The surface that this nanobody covered on its target, an ABM domain-containing protein from Actinomycetes, was made of short helical stretches and the loops beside them. It mixed acidic and basic side chains with small nonpolar groups and exposed backbone, and the binder met it mainly through CDR3. All structures and effects described here were computed, by comparing modelled interfaces, and none was measured.

Target sequence: MIARSWRAVATPAGSDRYGEHFRTSVLTDLRTTPGFRRAYLMLSPEGDEVRIHVLTLWESMDAIAGFAGATPNRAVVEPEARAALLRFDETVHHSEATEFSA

Starting nanobody: QVQLQESGGGLVQAGGSLTLSCAVSGLTSKINSMGWFRQAPGKEREFVAAISSIDGSTYYTDSVKGRFTISRDNAKNTVFLQMNSLKPEDTAVYYCAARQADSVKRFRNEEYINYWGQGTQVTVSS

Backbone model:
């Protein structure tokens, strides 16, 4: 499996708007892309900011390319997301992942 | 592998109509949306229209809305672009495109496209 990791920072209100963007726009693509397994939208309050971490799990890099296109390591941040964020990573990190469960 | 083959391009007078077709072959079970882009001389390639293979929803760029209609066959192996009321500014190479993801609105982002056809020329004379 492959873990795909992307990080950003927002205000508390911005993180709410990003969460809505994720649920209403990004999830449709994720759920319909062959080889998508799981997504986590992780939010960590830090002072007057919220750190955002989007972690998605995939069967393969080929599956990720179905979602992200030919340059999967480049973060494509849609205008709605840009408007919600103070800053964000311009690259996406991929790791081999082994899943363990209870 | 997925292969896309356009057909139906040509020369037509302003106000006329053409139908473009795109035949899809190869590993087609992974394709969940299809659409069209176009590139006019000296311009960047731009989104035209997309259709979902899942629910048949469509999305069009503003300049073609009401004039162009995207559709697909029942087997999802052919996508059509019916172009009516053609204008000289519609002159371009038209490219068939396909995604493994389903959102027709996100289809607008060329970077998300998984497969491209070779293009077919449409020329609209005044």
């Amino acid at each position: 499996m492959i873990a795909r990791s992307w990080r950003a920072v927002a205000t508390p209100a911005g993180s709410d708007r990003y969460g809505e963007h994720f649920r209403t726009s990004v999830l449709t693509d994720l759920r319909t892309t062959p080889g998508f397994r799981r997504a986590y939208l992780m939010l960590s309050p830090e002072g007057d900011e919220v750190r955002i971490h989007v972690l998605t799990l995939w069967e393969s890099m080929d599956a990720i390319a179905g979602f992200a296109g030919a340059t999967p390591n480049r973060a494509v941040v849609e205008p709605e997301a840009r408007a919600a964020l103070l800053r964000f990573d311009e690259t996406v990190h991929h790791s081999e992942a082994t899943e363990f469960s209870a | 592998q997925v292969q896309l083959q356009e057909s139906g391009g040509g020369l037509v007078q302003a106000g006329g109509s053409l139908t473009l077709s795109c035949a899809v072959s190869g590993l087609t079970s992974k394709i969940n949306s299809m659409g069209w882009f176009r590139q006019a001389p000296g311009k960047e390639r731009e989104f035209v229209a997309a259709i979902s293979s899942i629910d048949g929803s469509t999305y069009y760029t503003d300049s073609v809305k009401g004039r162009f209609t995207i559709s697909r066959d029942n087997a999802k192996n052919t996508v059509f672009l019916q172009m009516n009321s053609l204008k000289p500014e519609d002159t371009a190479v038209y490219y068939c495109a396909a995604r493994q993801a389903d959102s027709v609105k996100r289809f607008r982002n060329e970077e998300y496209i998984n497969y491209w056809g070779q293009g077919t020329q449409v020329t609209v004379s005044s």

Residues are numbered sequentially along each chain, without an antibody numbering scheme. Each trial was compared with the working design, the best one found up to that point.

## Trial 1: Position 106

With R106->E, the nanobody was predicted to bind far more weakly. This CDR3 arginine had packed against the target's D29 and E78 and formed salt bridges with both. Glutamate put a negative charge where those carboxylates had found a positive partner, probably turning attraction into repulsion. The variant had no reliable modelled pose and was dropped.

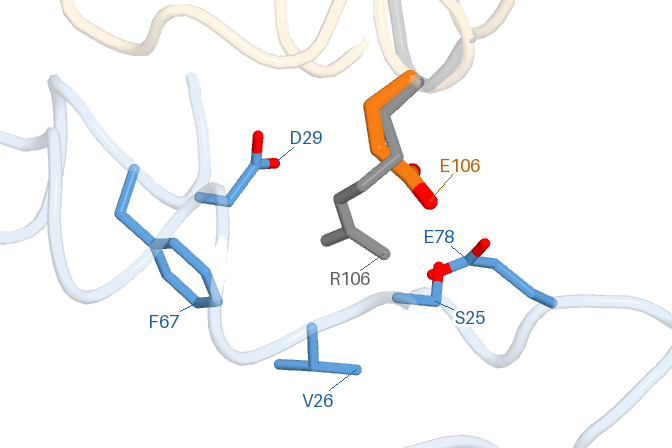
R106->E is laid onto the earlier pose near target D29 and E78, with the old side chain gray, the new one orange and target residues blue. The close-ups each come from a single predicted structure, whose polar contacts are dashed; some don't hold up in repeat predictions, and the text doesn't count them.

## Trial 2: Position 111

E111->H left predicted affinity essentially unchanged. The binder's glutamate, also in CDR3, had formed a salt bridge with R74 in a target loop. Histidine instead hydrogen-bonded to that arginine and packed against it, apparently a fair exchange for the charge pair. The working design kept E111.

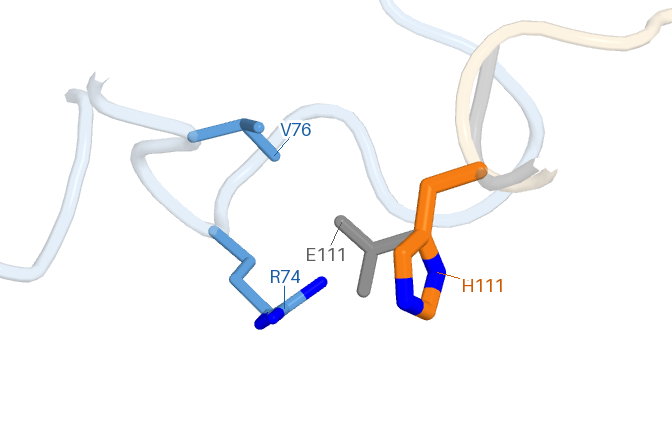
E111->H is shown with target R74 and V76.

## Trial 3: Position 103

The variant carrying S103->Y was predicted to bind about as well as the working design. The binder's serine had reached target D29 through a backbone hydrogen bond, which tyrosine preserved while packing on the helical S25 and T28. Elsewhere, binder R108 gained a salt bridge with target E80, and binder N114 a hydrogen bond to the backbone of target G66. These extra contacts brought no net benefit, and serine stayed.

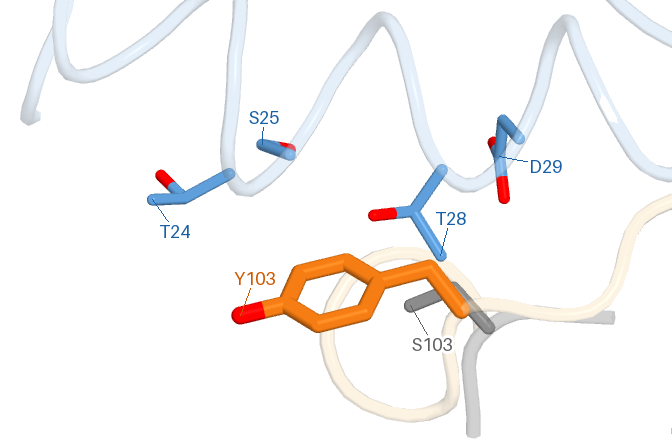
S103->Y is shown with target S25, T28 and D29.

## Trial 4: Position 106

R106->K was predicted to destabilize the complex. Lysine retained the positive charge, yet its placement against the target was uncertain. Arginine's broad, flat guanidinium group can donate hydrogen bonds in several directions, which may have let it span target D29 and E78 better than a compact amine could. The substitution was rejected.

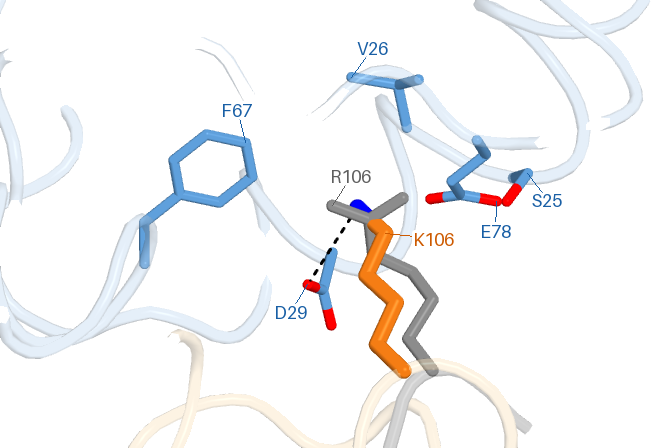
R106->K is shown with target V26, D29, F67 and E78.

## Trial 5: Position 99

Predicted affinity was much lower after R99->T. This arginine, at the start of CDR3, had tied together separate target helices through a salt bridge with D29 and a hydrogen bond to the backbone of F67. Threonine, short and neutral, was unlikely to do either. No dependable pose emerged, and R99 was retained.

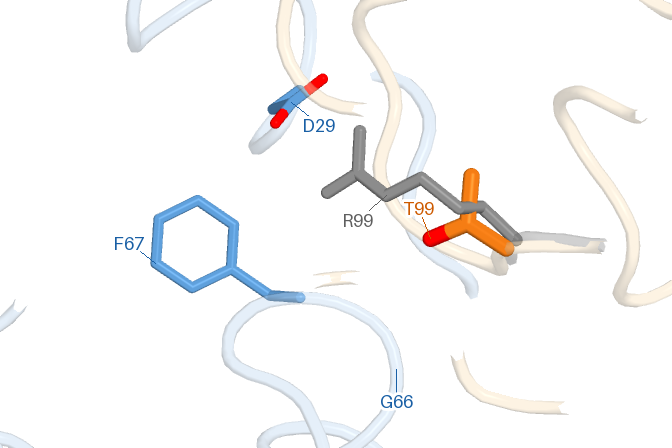
R99->T is laid onto the earlier pose beside target D29, G66 and F67.

## Trial 6: Position 114

The N114->S variant was predicted to bind worse. Near the end of CDR3, the asparagine had hydrogen-bonded to the backbone of target A65 and rested against G66. Serine is also polar but may have been too short to reach, although the model was too uncertain to show this. Asparagine remained.

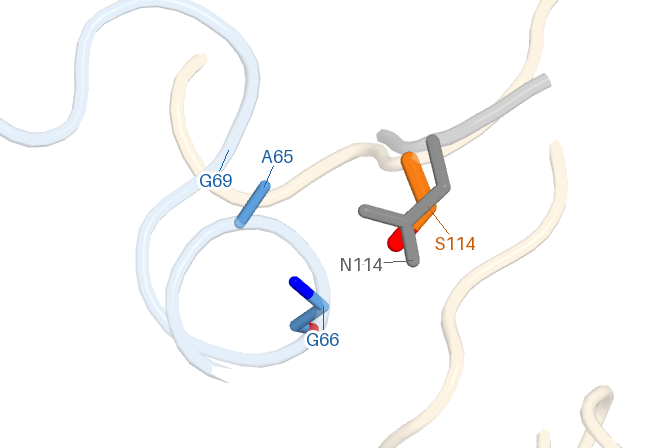
N114->S is shown with target A65, G66 and G69.

## Trial 7: Position 102

D102->N was predicted to stabilize the complex, and it entered the working design. Both versions of this CDR3 residue packed on target T32 and hydrogen-bonded to it through their backbone, so the contacts did not explain the gain. One possibility is that removing a negative charge, with little change in shape, eased the approach to a helix bearing the target's D29.

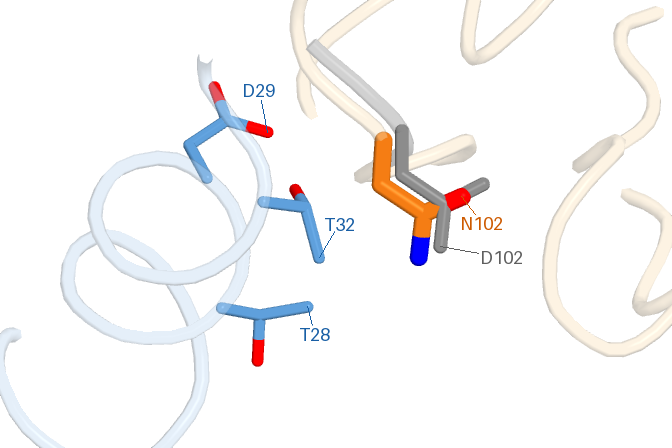
D102->N is shown with target T28, D29 and T32.

## Trial 8: Position 111

Predicted affinity was lower with E111->D. In the working design, the glutamate paired with target R74 and packed on V76. Aspartate, a methylene shorter, lost the salt bridge and only grazed target A68, G69, A70 and V76. Binder Y112 gained packing on target E78, and binder N114 a bond to the target's G66 backbone, without making up the loss. Since histidine had been tolerated, reach seemed to matter more than charge, and E111 stayed.

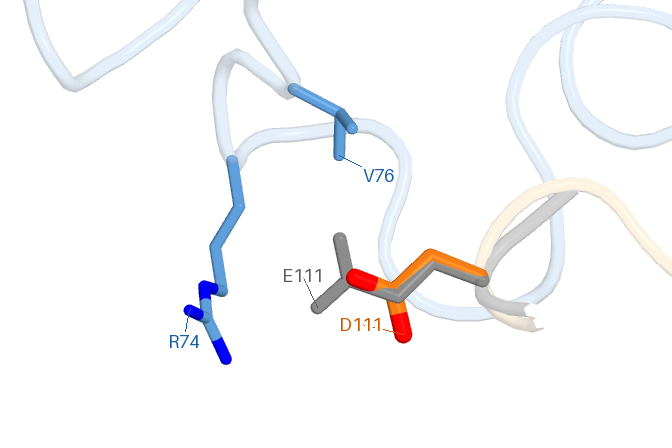
E111->D is shown with target R74 and V76.

## Trial 9: Position 102

N102->W was predicted to destabilize the complex severely. The binder's asparagine had sat against target T32, held by a backbone hydrogen bond. A bulky indole might have crowded the helix and displaced that backbone, though the variant could not be placed with any certainty. It was discarded.

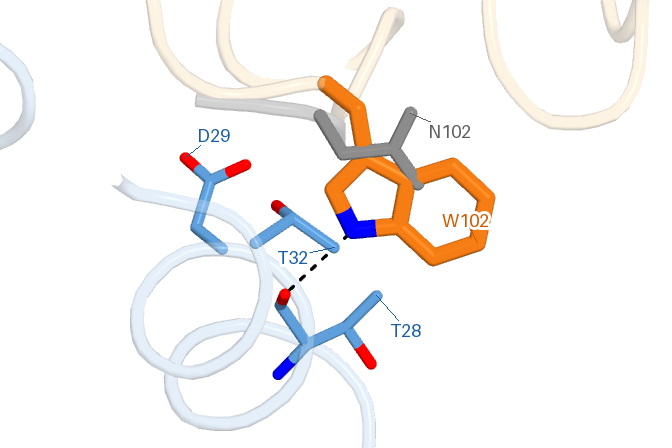
N102->W is shown with target T28, D29 and T32.

## Trial 10: Positions 100, 109 and 112

Together, Q100->R + N109->D + Y112->F gave a nanobody predicted to bind more weakly. Among these CDR3 residues, Q100 had packed on target G66, and N109 had made no lasting contact. Y112 had packed on target A68 and V76 and hydrogen-bonded to the V76 backbone. The set added charges and removed a hydroxyl, but with the pose unresolved, no single substitution could be blamed. The set was not carried forward.

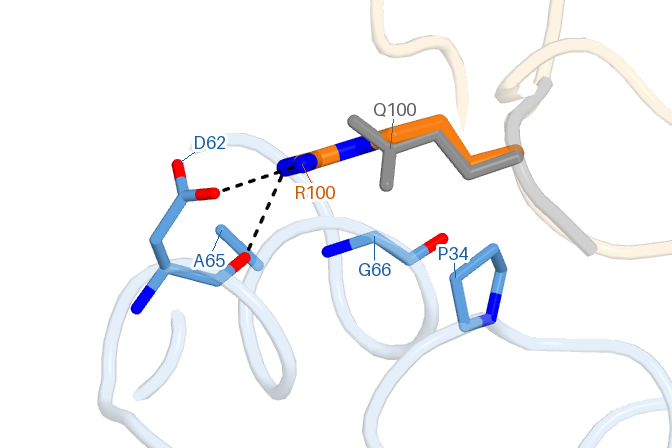
Q100->R is shown with target P34, D62, A65 and G66.

## Trial 11: Position 106

After R106->N, the design was predicted to bind worse. Asparagine offered hydrogen bonds, but neither the length nor the charge with which the binder's arginine had bridged target D29 and E78. Its pose was doubtful, and it was rejected. Alongside the glutamate and lysine results, this suggested a need for arginine itself.

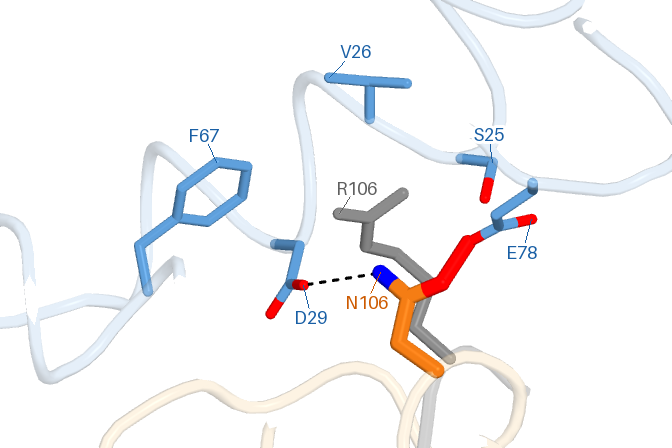
R106->N is shown with target V26, D29, F67 and E78.

## Trial 12: Positions 99, 102 and 103

The combination R99->L + N102->I + S103->D had much lower predicted affinity and was set aside. Leucine could not reproduce the arginine's bonds to target D29 and F67, isoleucine brought a branched side chain next to target T32, and aspartate added negative charge near D29. Losing binder R99 might have been enough, as in trial 5, but the effects were not separated and no trustworthy pose was found.

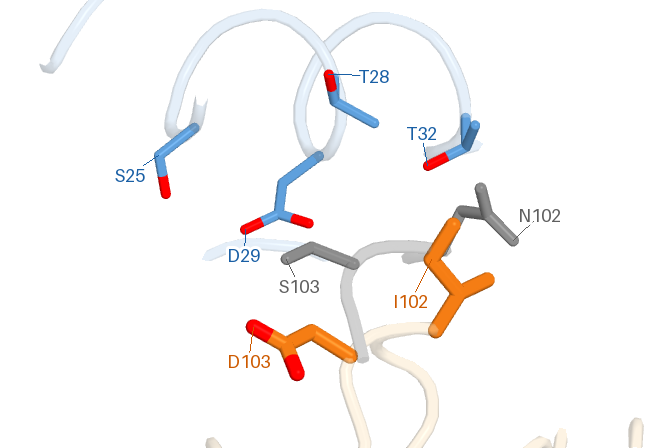
N102->I + S103->D are shown with target S25, T28, D29 and T32.

## Trial 13: Position 102

With N102->S, the nanobody was predicted to bind more tightly. Serine kept the packing and backbone hydrogen bond to target T32 and added a side-chain hydrogen bond to the same residue. Its short hydroxyl apparently suited the close spacing better than an amide did. S102 joined the working design.

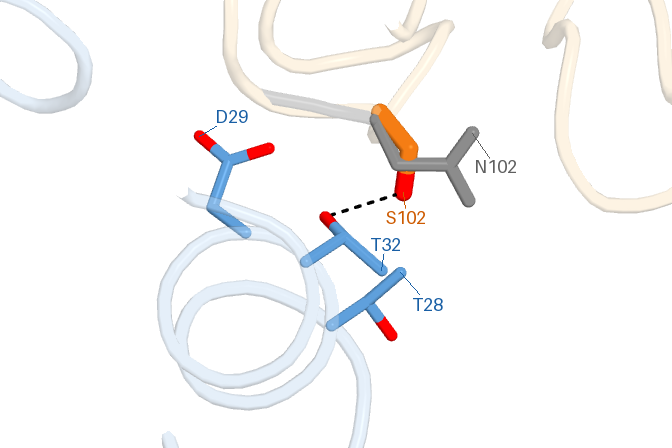
N102->S is shown with target T28, D29 and T32.

## Trial 14: Position 99

R99->Y was predicted to bind far worse, so arginine was kept. Tyrosine is long and can donate a hydrogen bond, but its rigid, neutral ring could not supply the salt bridge to target D29 and may have missed the F67 backbone too. The binding geometry was uncertain. As with threonine, polarity alone appeared insufficient.

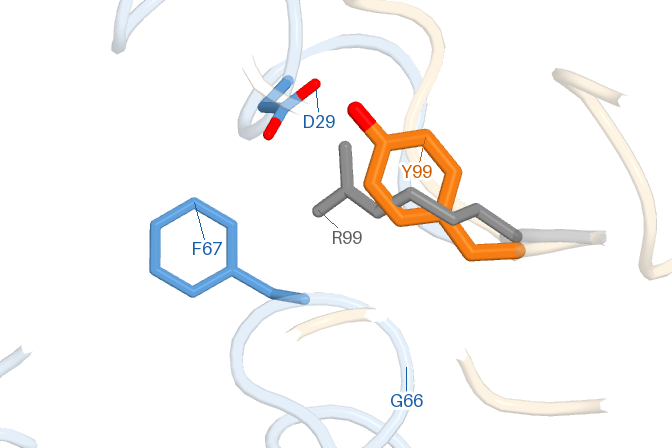
R99->Y is laid onto the earlier pose beside target D29, G66 and F67.

## Trial 15: Position 112

Predicted affinity was higher with Y112->F, which was adopted. The binder's ring still packed on target A68 and V76, while its hydrogen bond to the V76 backbone disappeared, as did a salt bridge between binder K105 and target E80. Those losses did not explain the improvement; perhaps the hydroxyl had cost more to strip of water than its bond repaid. The result also hinted that the other substitutions had caused the decline in trial 10.

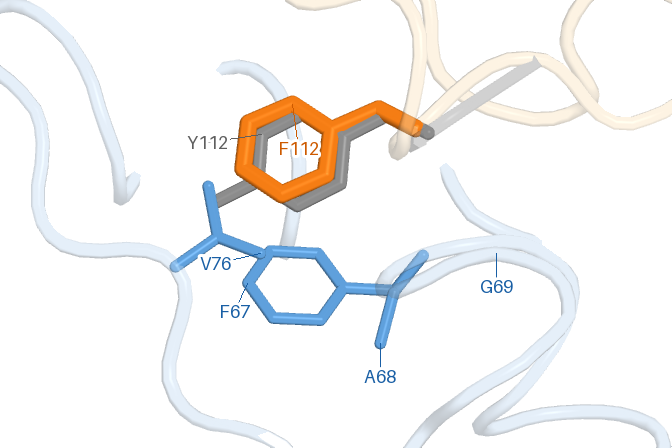
Y112->F is shown with target F67, A68, G69 and V76.

## Trial 16: Positions 103, 109 and 110

S103->G + N109->V + E110->P was predicted to bind better, and the whole set passed into the working design. Glycine kept the backbone hydrogen bond to target D29. Valine just brushed target V76 and E78, where asparagine had brushed E78, and binder position 110 made no persistent contact before or after. With contacts so little changed, the benefit may have come from a better CDR3 shape or from losing a negative charge. No substitution could be credited alone.

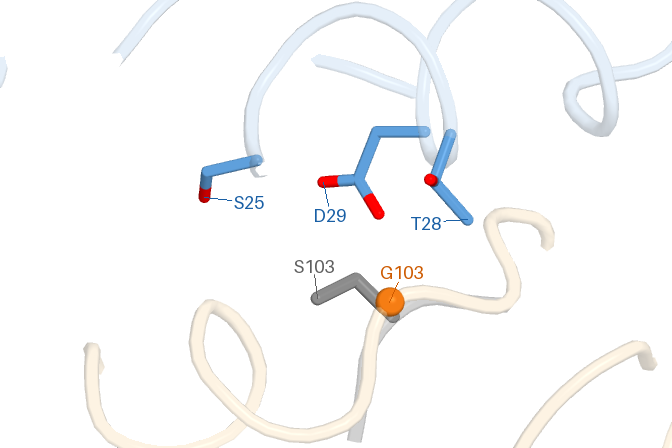
S103->G is shown with target S25, T28 and D29.

## Trial 17: Position 102

A far weaker complex was predicted for S102->R. Arginine kept the backbone hydrogen bond and packing at target T32 and extended to T28, but it lost serine's side-chain hydrogen bond. That loss alone seemed too small an explanation, since asparagine had lacked the bond too. Taken with tryptophan, the result suggested that large residues fitted poorly here, and serine was retained.

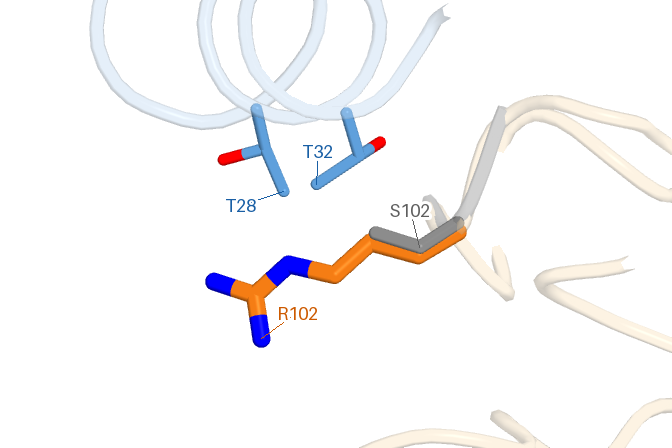
S102->R is shown with target T28 and T32.

## Trial 18: Positions 100, 103 and 106

With Q100->H + G103->I + R106->K, predicted affinity was far lower and the working design stood. Binder Q100 had rested on target G66, and binder G103 had bonded to D29 through its backbone. Binder R106 had packed on target V26, D29, F67 and E78, forming salt bridges with the acidic pair. Lysine had already been unfavorable alone, and isoleucine may have strained the loop, but the combined trial and its unreliable pose left each contribution unknown.

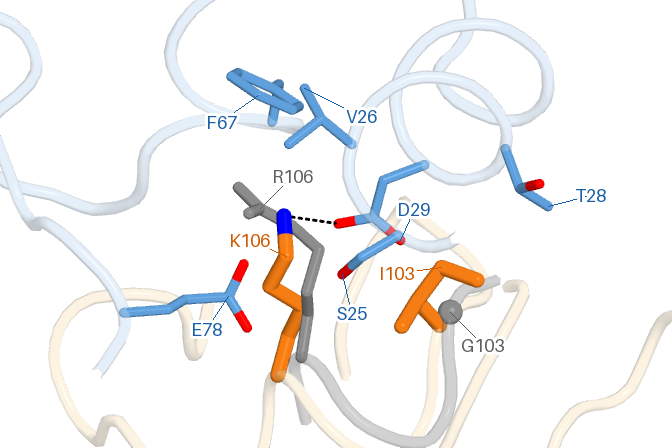
R106->K + G103->I are shown with target S25, V26, T28, D29, F67 and E78.

## The resulting design

The best design came from trial 16 and was predicted to bind far more tightly than the starting nanobody, with a confidently modelled interface. It carried D102->S + S103->G + N109->V + E110->P + Y112->F.

Final nanobody: QVQLQESGGGLVQAGGSLTLSCAVSGLTSKINSMGWFRQAPGKEREFVAAISSIDGSTYYTDSVKGRFTISRDNAKNTVFLQMNSLKPEDTAVYYCAARQASGVKRFRVPEFINYWGQGTQVTVSS

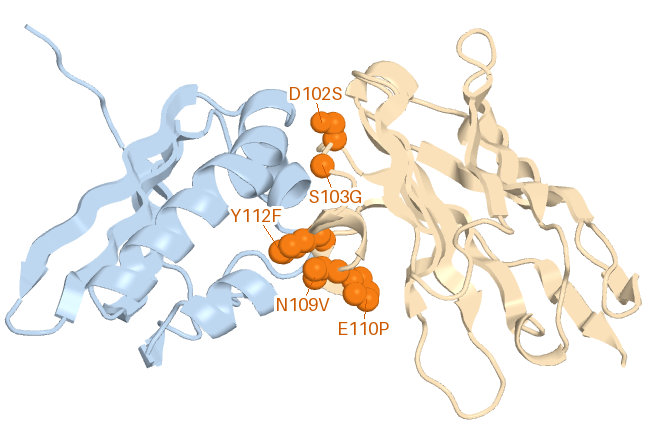
The whole final complex is shown with the target pale blue, the binder pale orange and side chains that differ from the start as orange spheres.

The predictions favored an interface anchored by binder R99 and R106. Both paired with target D29, with R99 also reaching the F67 backbone and R106 reaching E78. Every replacement tried at these positions fared worse, even lysine at 106.

Around that anchor, they favored a small, neutral hydrogen-bonding residue at binder 102 against target T32, phenylalanine at 112 over target A68 and V76, and asparagine at 114 against the backbone of target A65 and G66. Binder 111 accepted glutamate or histidine, although its final contact was with target V76 rather than R74. Binder 103 worked through its backbone, and glycine there was supported only together with V109 and P110. In the final model, binder R108 also paired with target E80, and CDR1 residues K30 and N32 met target P34 and T32, respectively, but these positions went untested.

The changes to avoid, by these predictions, were losing either anchoring arginine, placing bulk at binder 102 and shortening the side chains at 111 or 114.